# Reading the interface between a minibinder and a UspA domain-containing protein

The starting design is a 63-residue minibinder that sets one helix and one strand against its target, a UspA domain-containing protein from Actinomycetes. The target sequence shown may be a single domain of that protein.

Starting design: MTERERRAMDIARSIIETALAEGPTIVIYPGELNDELLAEFARRYPDLVIERNREGRVRIHYQ

Target: MTHADHIVVGVDGSDSSEAALRWAIAQARLTSGTITALMTWELPALYDWPMPTAEEVSQTSQNQLAKVIANATGGDDSVPVAPRVAHGHPAKALLRLAADSDASLLVVGSRGLGTFRRVLLGSVAQYCVQHATCPVVVVRR

Backbone model:
């Protein structure tokens, strides 16, 4: 079974994840590949009033993801980037999507926790590296 | 060489090219890569760190 290269990218709105998306676009340009950019959401454990609904959080995530994709592509439509929003744990959702889509590559940012030192991988990146069955690229900065 | 292995080799070459253009990354391969390809990477890109664990997984990154 032959496919064009397909890349799954994790996007959580952090600078590291936006860099990961830009990296994936550059890669797909070289290989004529395709990208699915996955953002996950969960309701916070603690809420301030007013409390958002799951539908509102999902819609906010879709809007945010669309903006990140538009910024990263800069209007270049030569690399197909499909947005995907899902509820749940980011690393598990990424691994499931990569497996289900037979992805050739999973791309994640090194940090989702702000400005920790560069020698620390965030929990999402560490989990993906430990469990992926395809190559994982961890993008710094 | 199987089609899957050839595709993996082509992807690995492209990953290195992209990393050179876009800046530092860490690449983790879950299975073994072809030894000839690893030797080519080490020769062509002397700043790469290439590590293989006892399970055969390969990690490629810049220092």
């Amino acid at each position: 079974m032959t496919h064009a290269d397909h890349i799954v990218v994790g996007v959580d709105g952090s600078d590291s994840s936006e860099a990961a998306l830009r990296w994936a676009i550059a890669q797909a340009r070289l290989t004529s590949g395709t990208i699915t950019a996955l953002m996950t959401w969960e309701l916070p454990a603690l809420y301030d009033w007013p409390m958002p609904t799951a539908e509102e959080v999902s819609q906010t995530s879709q809007n945010q993801l669309a903006k990140v994709i538009a910024n990263a592509t800069g209007g270049d439509d030569s690399v197909p980037v499909a947005p995907r929003v899902a509820h749940g744990h980011p690393a598990k959702a990424l691994l499931r999507l990569a497996a289900d889509s037979d992805a050739s590559l999973l791309v994640v940012g090194s940090r989702g926790l702000g400005t920790f030192r560069r020698v620390l991988l965030g929990s999402v990146a560490q989990y993906c590296v430990q469990h992926a069955t395809c190559p994982v690229v961890v993008v710094r900065r | 060489m199987t089609e899957r292995e050839r595709r993996a080799m082509d992807i690995a070459r492209s990953i290195i090219e992209t990393a050179l253009a876009e800046g530092p990354t860490i690449v983790i391969y879950p299975g073994e890569l072809n030894d000839e390809l690893l030797a080519e990477f080490a020769r062509r890109y002397p700043d790469l760190v290439i590590e293989r664990n006892r399970e055969g997984r390969v990690r490629i990154h810049y220092q």

On the binder's first helix, Ser14 and Thr18 hydrogen-bond to target Gln27. Binder Ile15 rests against target Trp23 and Leu105, while binder Thr18 and Glu22 meet target Trp23 and Ala26. The binder's first strand, from Thr25 to Pro30, follows a largely nonpolar stretch of the target that includes Pro135, Val137 and Val139. Backbone hydrogen bonds join binder Ile26 to target Val138 and binder Ile28 to target Val136.

All structures and outcomes here come from comparing computed predictions, not from measurements.

## Design 1: Thr25Asp + Pro30Thr

If Thr25Asp + Pro30Thr is applied to the starting design, does binding suffer?

Prediction: No, binding is expected to improve greatly.

Binder Thr25 lies against target Trp23, Val137 and Val139. Asp25 instead meets target Arg140 and forms a backbone hydrogen bond with it. Binder Ile26 takes over the vacated nonpolar patch, giving up its backbone bond to target Val138. Binder Thr30 keeps proline's contact with target Pro135, but not those with Thr133 and Cys134.

The strand seems to shift, bringing a more hydrophobic side chain onto the patch, though neither edit can be credited alone. Both carry forward in the running best.

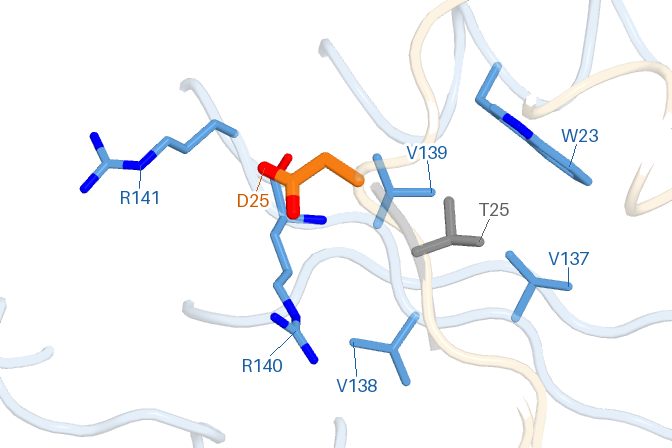
Thr25Asp, with the old side chain gray, the new one orange, and target Trp23 and Val137 through Arg141 blue. The close-ups each come from a single predicted structure, whose polar contacts are dashed; the description keeps to bonds found in a majority of the models.

## Design 2: Pro24Ala

How would you describe the impact of Pro24Ala on binding?

Prediction: Positive, most likely.

In the loop before the binder's first strand, Pro24 has no lasting contact with the target. Ala24 grazes target Trp23 and Arg141, and binder Asp25 now reaches that arginine too. Removing proline's rigid ring may let the start of the strand settle more closely. The edit joins the running best.

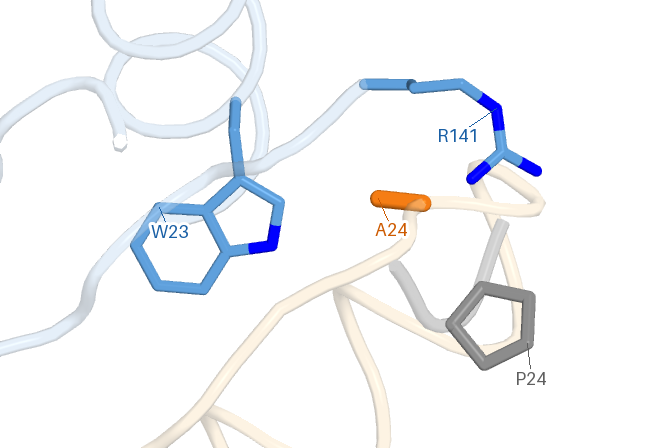
Pro24Ala beside target Trp23 and Arg141.

## Design 3: Ile15Gln + Ile28Trp

Thinking about Ile15Gln + Ile28Trp for the binder: is it worth it?

Prediction: Probably not; binding is predicted to fall sharply.

Binder Ile15 sits against target Trp23, Leu105 and Val137, while binder Ile28 now only skims target Val136 and Val137. The edited binder cannot be placed reliably, so its contacts are unknown. Glutamine may suit the nonpolar patch poorly, or tryptophan may crowd the strand. Neither edit is kept.

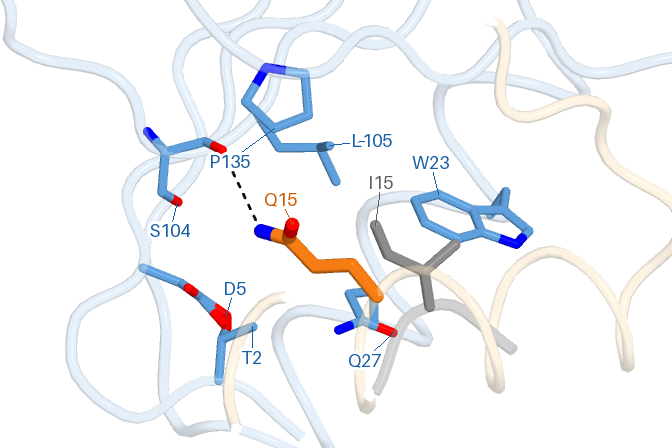
Ile15Gln with nearby target residues, including Trp23, Gln27 and Leu105.

## Design 4: Ile11Arg + Gly31Arg

Could Ile11Arg + Gly31Arg weaken the interaction with the target?

Prediction: Unlikely; the pair is expected to strengthen it.

On the binder's helix, Ile11 lightly touches target Gln27 and Ser104, and Arg11 extends that light contact to target Asp5 and Pro135. In the binder's loop, Arg31 brushes target Gln130, where glycine has no steady partner. Binder Arg57 also comes to rest on target Val129.

A positive charge near target Asp5 might help, but these faint contacts do not settle the cause. Both edits enter the running best.

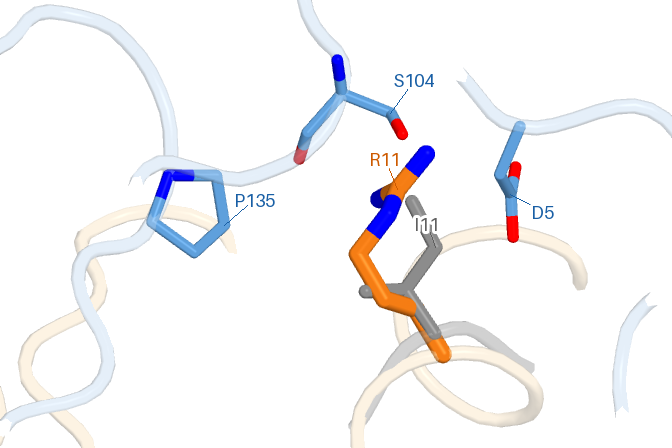
Ile11Arg near target Asp5, Ser104 and Pro135.

## Design 5: Thr18Met + Ala19Ile

Would Thr18Met + Ala19Ile help or hurt the interaction?

Prediction: Hurt, and the computed loss is large.

Binder Thr18 fits against target Trp23, Ala26 and Gln27 and hydrogen-bonds to the glutamine. Methionine reaches further, to target Leu30, but loses that bond. Binder Ile19 loses alanine's faint touch on target Trp23. Elsewhere, binder Glu22 leaves target Ala26, and binder Asp25 loses a backbone bond to target Arg141.

The missing hydroxyl, the added bulk on the helix, or both could be responsible. The running best stands.

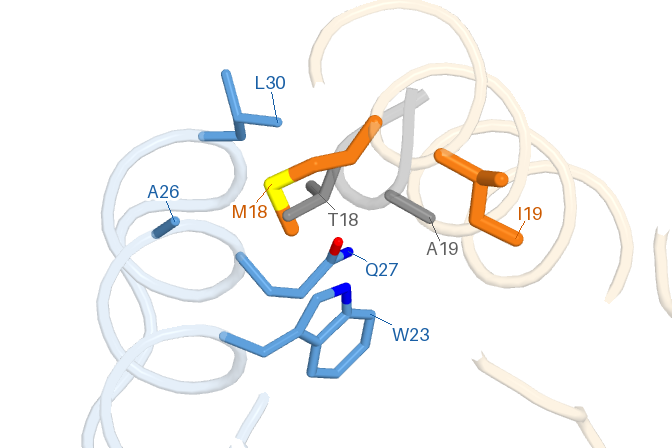
Thr18Met + Ala19Ile with target Trp23, Ala26, Gln27 and Leu30.

## Design 6: Asp25Thr + Tyr62Ala

If the binder takes Asp25Thr + Tyr62Ala, does binding suffer?

Prediction: Yes, binding is expected to suffer.

In the running best, binder Asp25 forms salt bridges and backbone hydrogen bonds with target Arg140 and Arg141. Neutral threonine still hydrogen-bonds to both, but loses the salt bridges and the backbone pairing with Arg141. Trimming binder Tyr62, in a loop, removes a light touch on target Arg140. Either edit could loosen this end of the interface, and both are dropped.

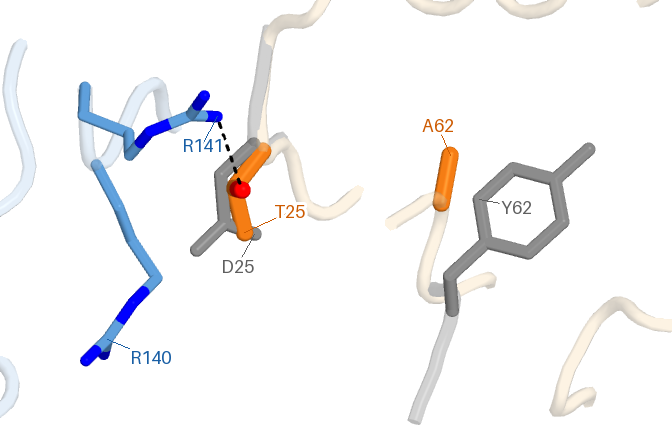
Asp25Thr + Tyr62Ala beside target Arg140 and Arg141.

## Design 7: Thr30Ser + Glu32Ile

How would you describe the impact of Thr30Ser + Glu32Ile on binding?

Prediction: Strongly negative, most likely.

Binder Thr30, at the strand's end, and Glu32, in the following loop, both press against target Pro135. Their replacements only graze it, although binder Arg11 moves closer to target Ser104. Serine lacks threonine's methyl group, and isoleucine is shorter and less flexible than glutamate, so a looser fit around the proline may explain the loss. The pair is set aside.

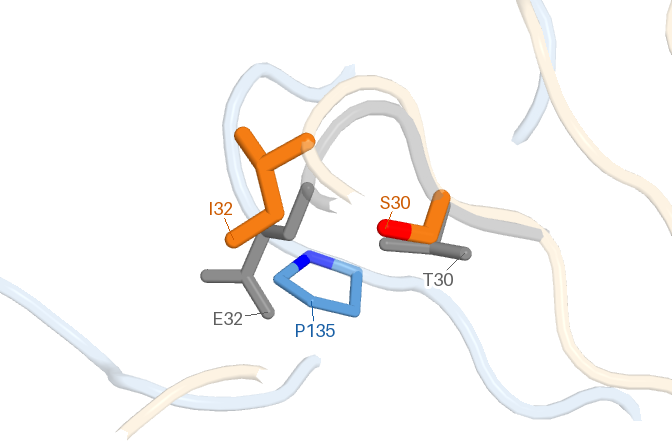
Thr30Ser + Glu32Ile around target Pro135.

## Design 8: Ala19Trp

Is Ala19Trp worth making in the binder?

Prediction: Probably not; binding is predicted to fall.

Alanine and tryptophan at this helix position both make only glancing contact with target Trp23, so the contacts do not explain the drop. The large ring may disturb the binder's own packing. Alanine stays.

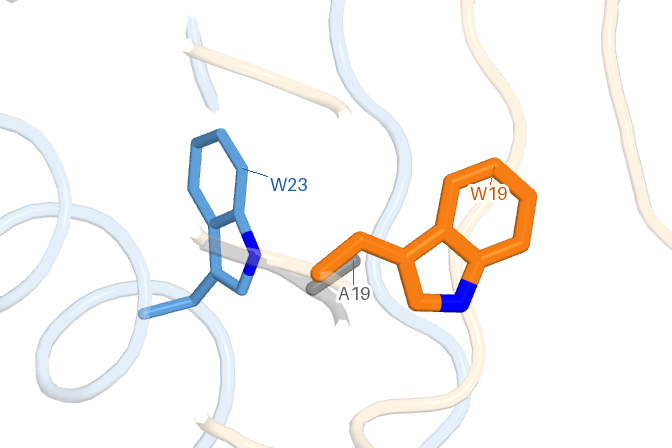
Ala19Trp next to target Trp23.

## Design 9: Tyr29Ile + Arg31Tyr

Could Tyr29Ile + Arg31Tyr weaken the interaction?

Prediction: Yes, it likely weakens it.

Binder Tyr29 spans target Val129 and Val138 and forms a backbone bond to target Val136. Isoleucine keeps the bond but no longer reaches Val138. Binder Tyr31 replaces a light touch on target Gln130 with packing against Thr133 and Cys134 and a hydrogen bond to the Thr133 backbone. Binder Arg57 leaves target Val129.

The new loop contacts may not make up for reduced coverage of the valines. Neither edit carries forward.

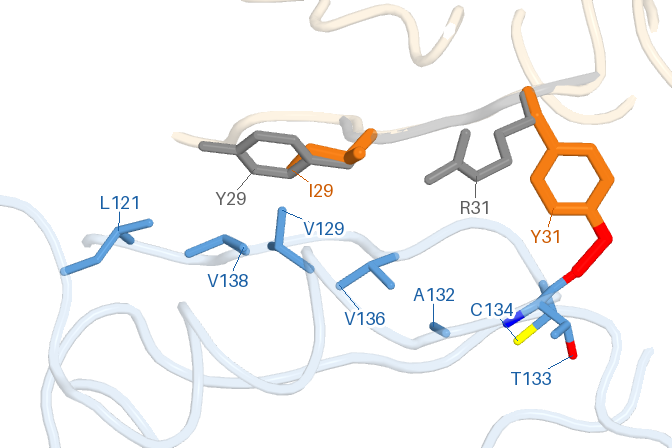
Tyr29Ile + Arg31Tyr with target residues including Val129, Thr133, Cys134 and Val138.

## Design 10: Ile15His + Arg57Leu

Would Ile15His + Arg57Leu help or hurt the interaction?

Prediction: Neither, really.

Binder His15 retains isoleucine's contacts with target Trp23, Leu105 and Val137 and adds Gln27. On the binder's third strand, Leu57 touches target Val129 more faintly than arginine does. Binder Val27 gains contact with target Arg140, and binder Arg31 hydrogen-bonds to the backbone of target Ala132. Small gains and losses may cancel, and the running best is unchanged.

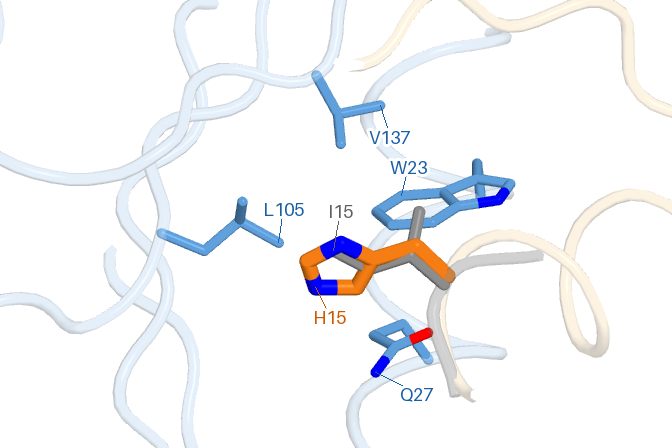
Ile15His among target Trp23, Gln27, Leu105 and Val137.

## Design 11: Ile15Tyr

If Ile15Tyr is made, does binding suffer?

Prediction: No, it is expected to hold steady.

Like isoleucine, binder Tyr15 covers target Trp23, Leu105 and Val137, and it also reaches Gln27. The site appears to have room for an aromatic ring without rewarding the extra size. The running best keeps isoleucine.

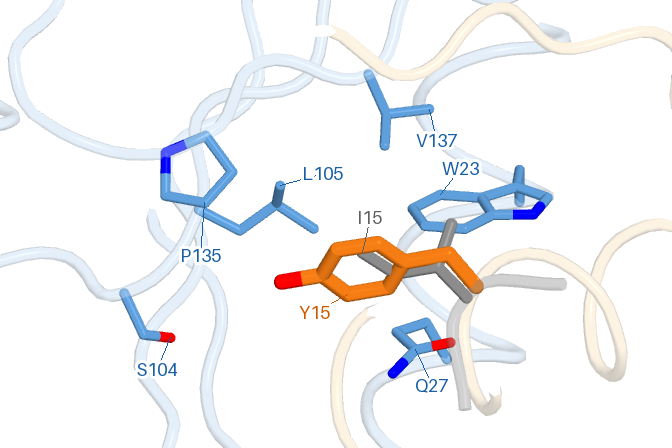
Ile15Tyr with target residues including Trp23, Gln27, Leu105 and Val137.

## Design 12: Ala24Glu

How would you describe the impact of Ala24Glu on binding?

Prediction: Negligible, most likely.

Where alanine only grazes the target, binder Glu24 leans on target Trp23 and forms a salt bridge with Arg141. Binder Val27 gains contact with target Arg140, but binder Asp25 loses its backbone bond to target Arg141. Surface salt bridges often add little because water already solvates the charges well, which may apply here. The edit is not kept.

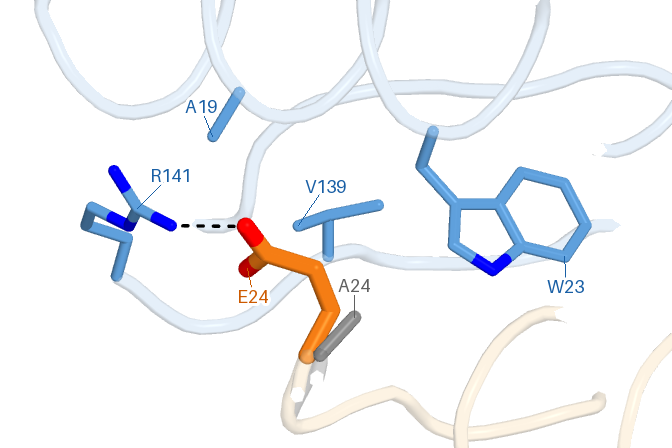
Ala24Glu near target Ala19, Trp23, Val139 and Arg141.

## Design 13: Asp25Gln

Thinking about Asp25Gln for the binder: is it worth it?

Prediction: Not for binding; no real change is expected.

Binder Gln25 gives up aspartate's salt bridges to target Arg140 and Arg141, along with its packing against Arg140, yet preserves the backbone bonds to both. This suggests that a negative charge here is dispensable when the strand stays paired. Asp25 remains in the running best.

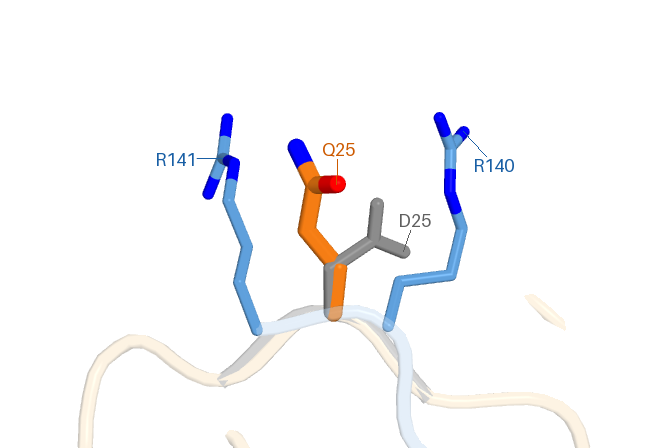
Asp25Gln beside target Arg140 and Arg141.

## Design 14: Glu22Ile + Arg57Lys

Could Glu22Ile + Arg57Lys weaken the interaction?

Prediction: Unlikely; it should stay similar.

On the binder's helix, Ile22 keeps glutamate's contact with target Ala26 and adds Trp23. Binder Lys57 trades arginine's packing against target Val129 for a hydrogen bond to that residue's backbone. The interface seems to accommodate either arrangement, and the running best stands.

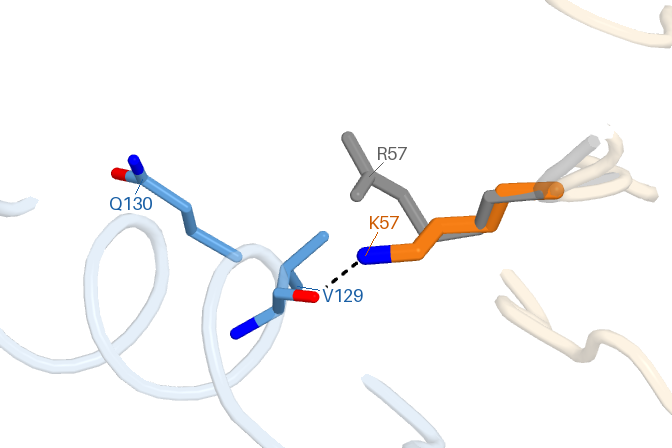
Arg57Lys near target Val129 and Gln130.

## Design 15: Ile15Tyr + Ile26Tyr

Would Ile15Tyr + Ile26Tyr help or hurt the interaction?

Prediction: Hurt, with a steep fall in modelled binding.

Binder Tyr15 makes the same contacts as in design 11, where it has little effect alone, which points to Ile26Tyr. Binder Ile26 nestles against target Trp23, Val137 and Val139, whereas tyrosine merely brushes Val138 and Val139. Binder Asp25 also loses its backbone bond to target Arg141. The ring probably cannot fit where the compact, branched side chain does. Both edits are dropped.

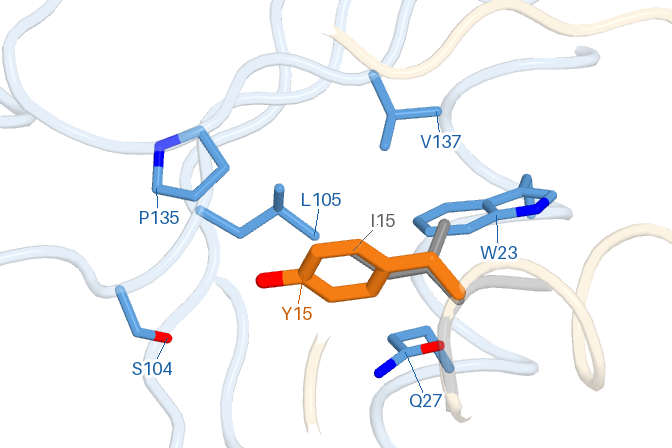
Ile15Tyr amid target residues including Trp23, Gln27, Leu105 and Val137.

## Design 16: Ile15Leu

If Ile15Leu is made, does binding suffer?

Prediction: No, it is expected to stay about level.

Binder Leu15 preserves the contacts with target Trp23, Leu105 and Val137 and adds Gln27, while binder Val27 meets target Arg140. Leucine matches isoleucine in size and nonpolar character, so it plausibly does the same job. The running best is unchanged.

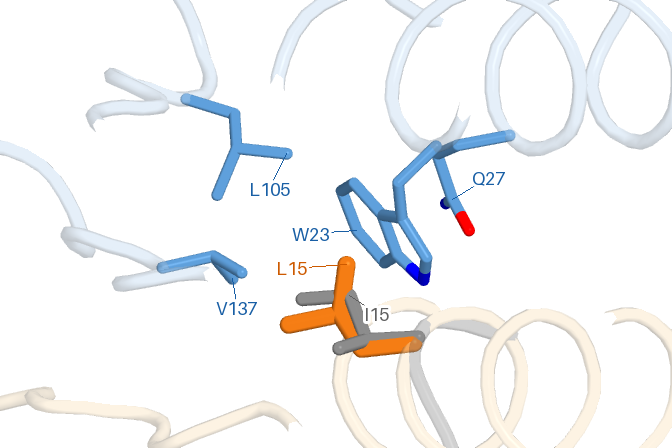
Ile15Leu among target Trp23, Gln27, Leu105 and Val137.

## Design 17: Ile26Trp

How would you describe the impact of Ile26Trp on binding?

Prediction: Negative, most likely.

Binder Trp26 loses isoleucine's hold on target Trp23, Val137 and Val139 and only skims Val138. Binder Ile15 parts from target Val137, and binder Asp25 loses its backbone bond to target Arg141. Binder Arg11 and Glu22 gain some packing, apparently too little to compensate. As with tyrosine, a large ring seems to be the wrong shape for this spot, and isoleucine stays.

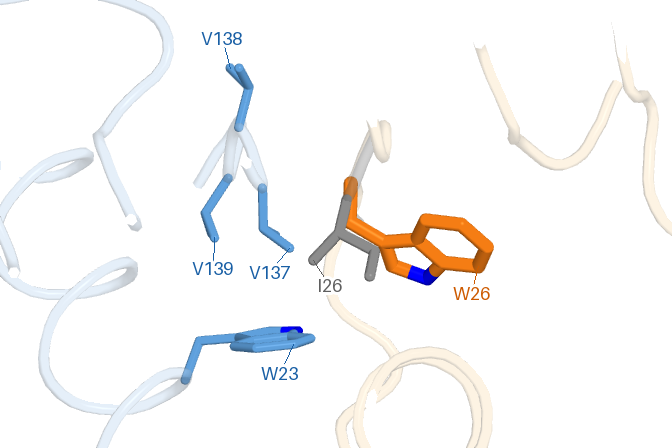
Ile26Trp with target Trp23, Val137, Val138 and Val139.

## Design 18: Ala24Tyr + Tyr29Met

Is Ala24Tyr + Tyr29Met worth trying in the binder?

Prediction: Probably not; weaker binding is predicted.

Binder Tyr24 reaches further than alanine, lying against target Ala19, Arg22 and Trp23. Binder Met29 keeps the contact with target Val129 and the backbone bond to Val136, but loses Val138. Binder Arg59 no longer sits near the like charge of target Arg140.

The lost valine contact echoes design 9 and may outweigh the apparent gains, though neither design isolates it. The pair is not kept.

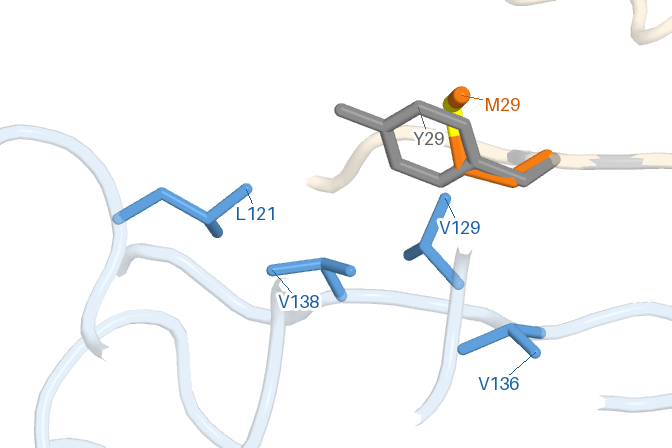
Tyr29Met near target Leu121, Val129, Val136 and Val138.

## Design 19: Ala19Leu + Asp25Asn

Could Ala19Leu + Asp25Asn weaken the interaction?

Prediction: Yes, a weaker interaction is expected.

Binder Leu19, like alanine, only grazes target Trp23. Binder Asn25 hydrogen-bonds to target Arg140 but loses the salt bridges and its hold on Arg141, while binder Arg11 gains packing against target Ser104. Since neutral glutamine is tolerated at binder position 25, lost charge alone is an unlikely explanation. Detachment from target Arg141 or bulk at binder position 19 could be the cause. Neither edit is kept.

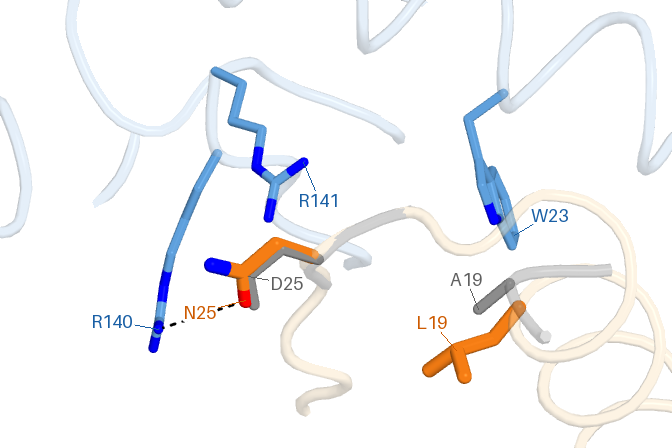
Ala19Leu + Asp25Asn with target Trp23, Arg140 and Arg141.

## Which design ranks highest?

Design 4 is the overall best. It carries Ile11Arg + Pro24Ala + Thr25Asp + Pro30Thr + Gly31Arg, its predicted binding is far better than the starting design's, and its interface is modelled with confidence.

Final design: MTERERRAMDRARSIIETALAEGADIVIYTRELNDELLAEFARRYPDLVIERNREGRVRIHYQ

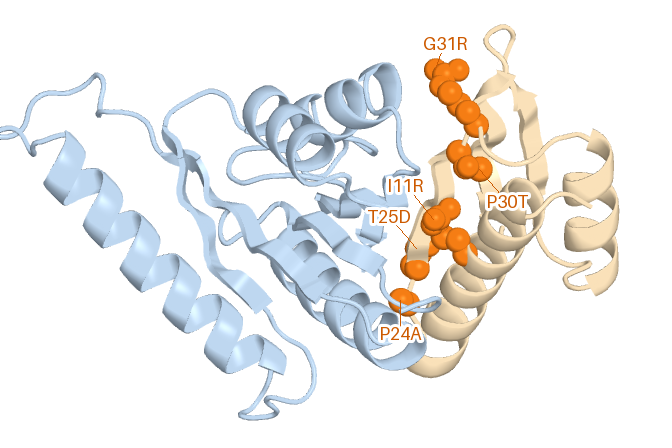
The whole final complex, with the target pale blue, the binder pale orange and the side chains that differ from the start as orange spheres.

## What does this target want from a binder?

The predictions favor a binder strand that pairs with the target backbone at Val136, Val138, Arg140 and Arg141. The clearest side-chain preference is for a compact, hydrophobic isoleucine at binder position 26, against target Trp23, Val137 and Val139. Aspartate or glutamine serves at binder position 25, beside the target arginines. Paired edits suggest, less firmly, keeping binder Tyr29 across target Val129 and Val138, and binder Thr30 and Glu32 against target Pro135.

On the binder's helix, the favored arrangement has Ser14 and Thr18 hydrogen-bonding to target Gln27, although Ser14 is never varied. Binder position 15 covers target Trp23, Leu105 and Val137 about equally well with isoleucine, leucine, tyrosine or, in a paired edit, histidine. Alanine is preferred to proline at binder position 24, and binder Arg11 and Arg31 are favored as a pair.

The predictions argue against large rings at binder position 26 and added bulk at binder position 19. Extra contacts around the edge bring no reliable gain in computed binding, so the strand pairing and the close nonpolar fit come first.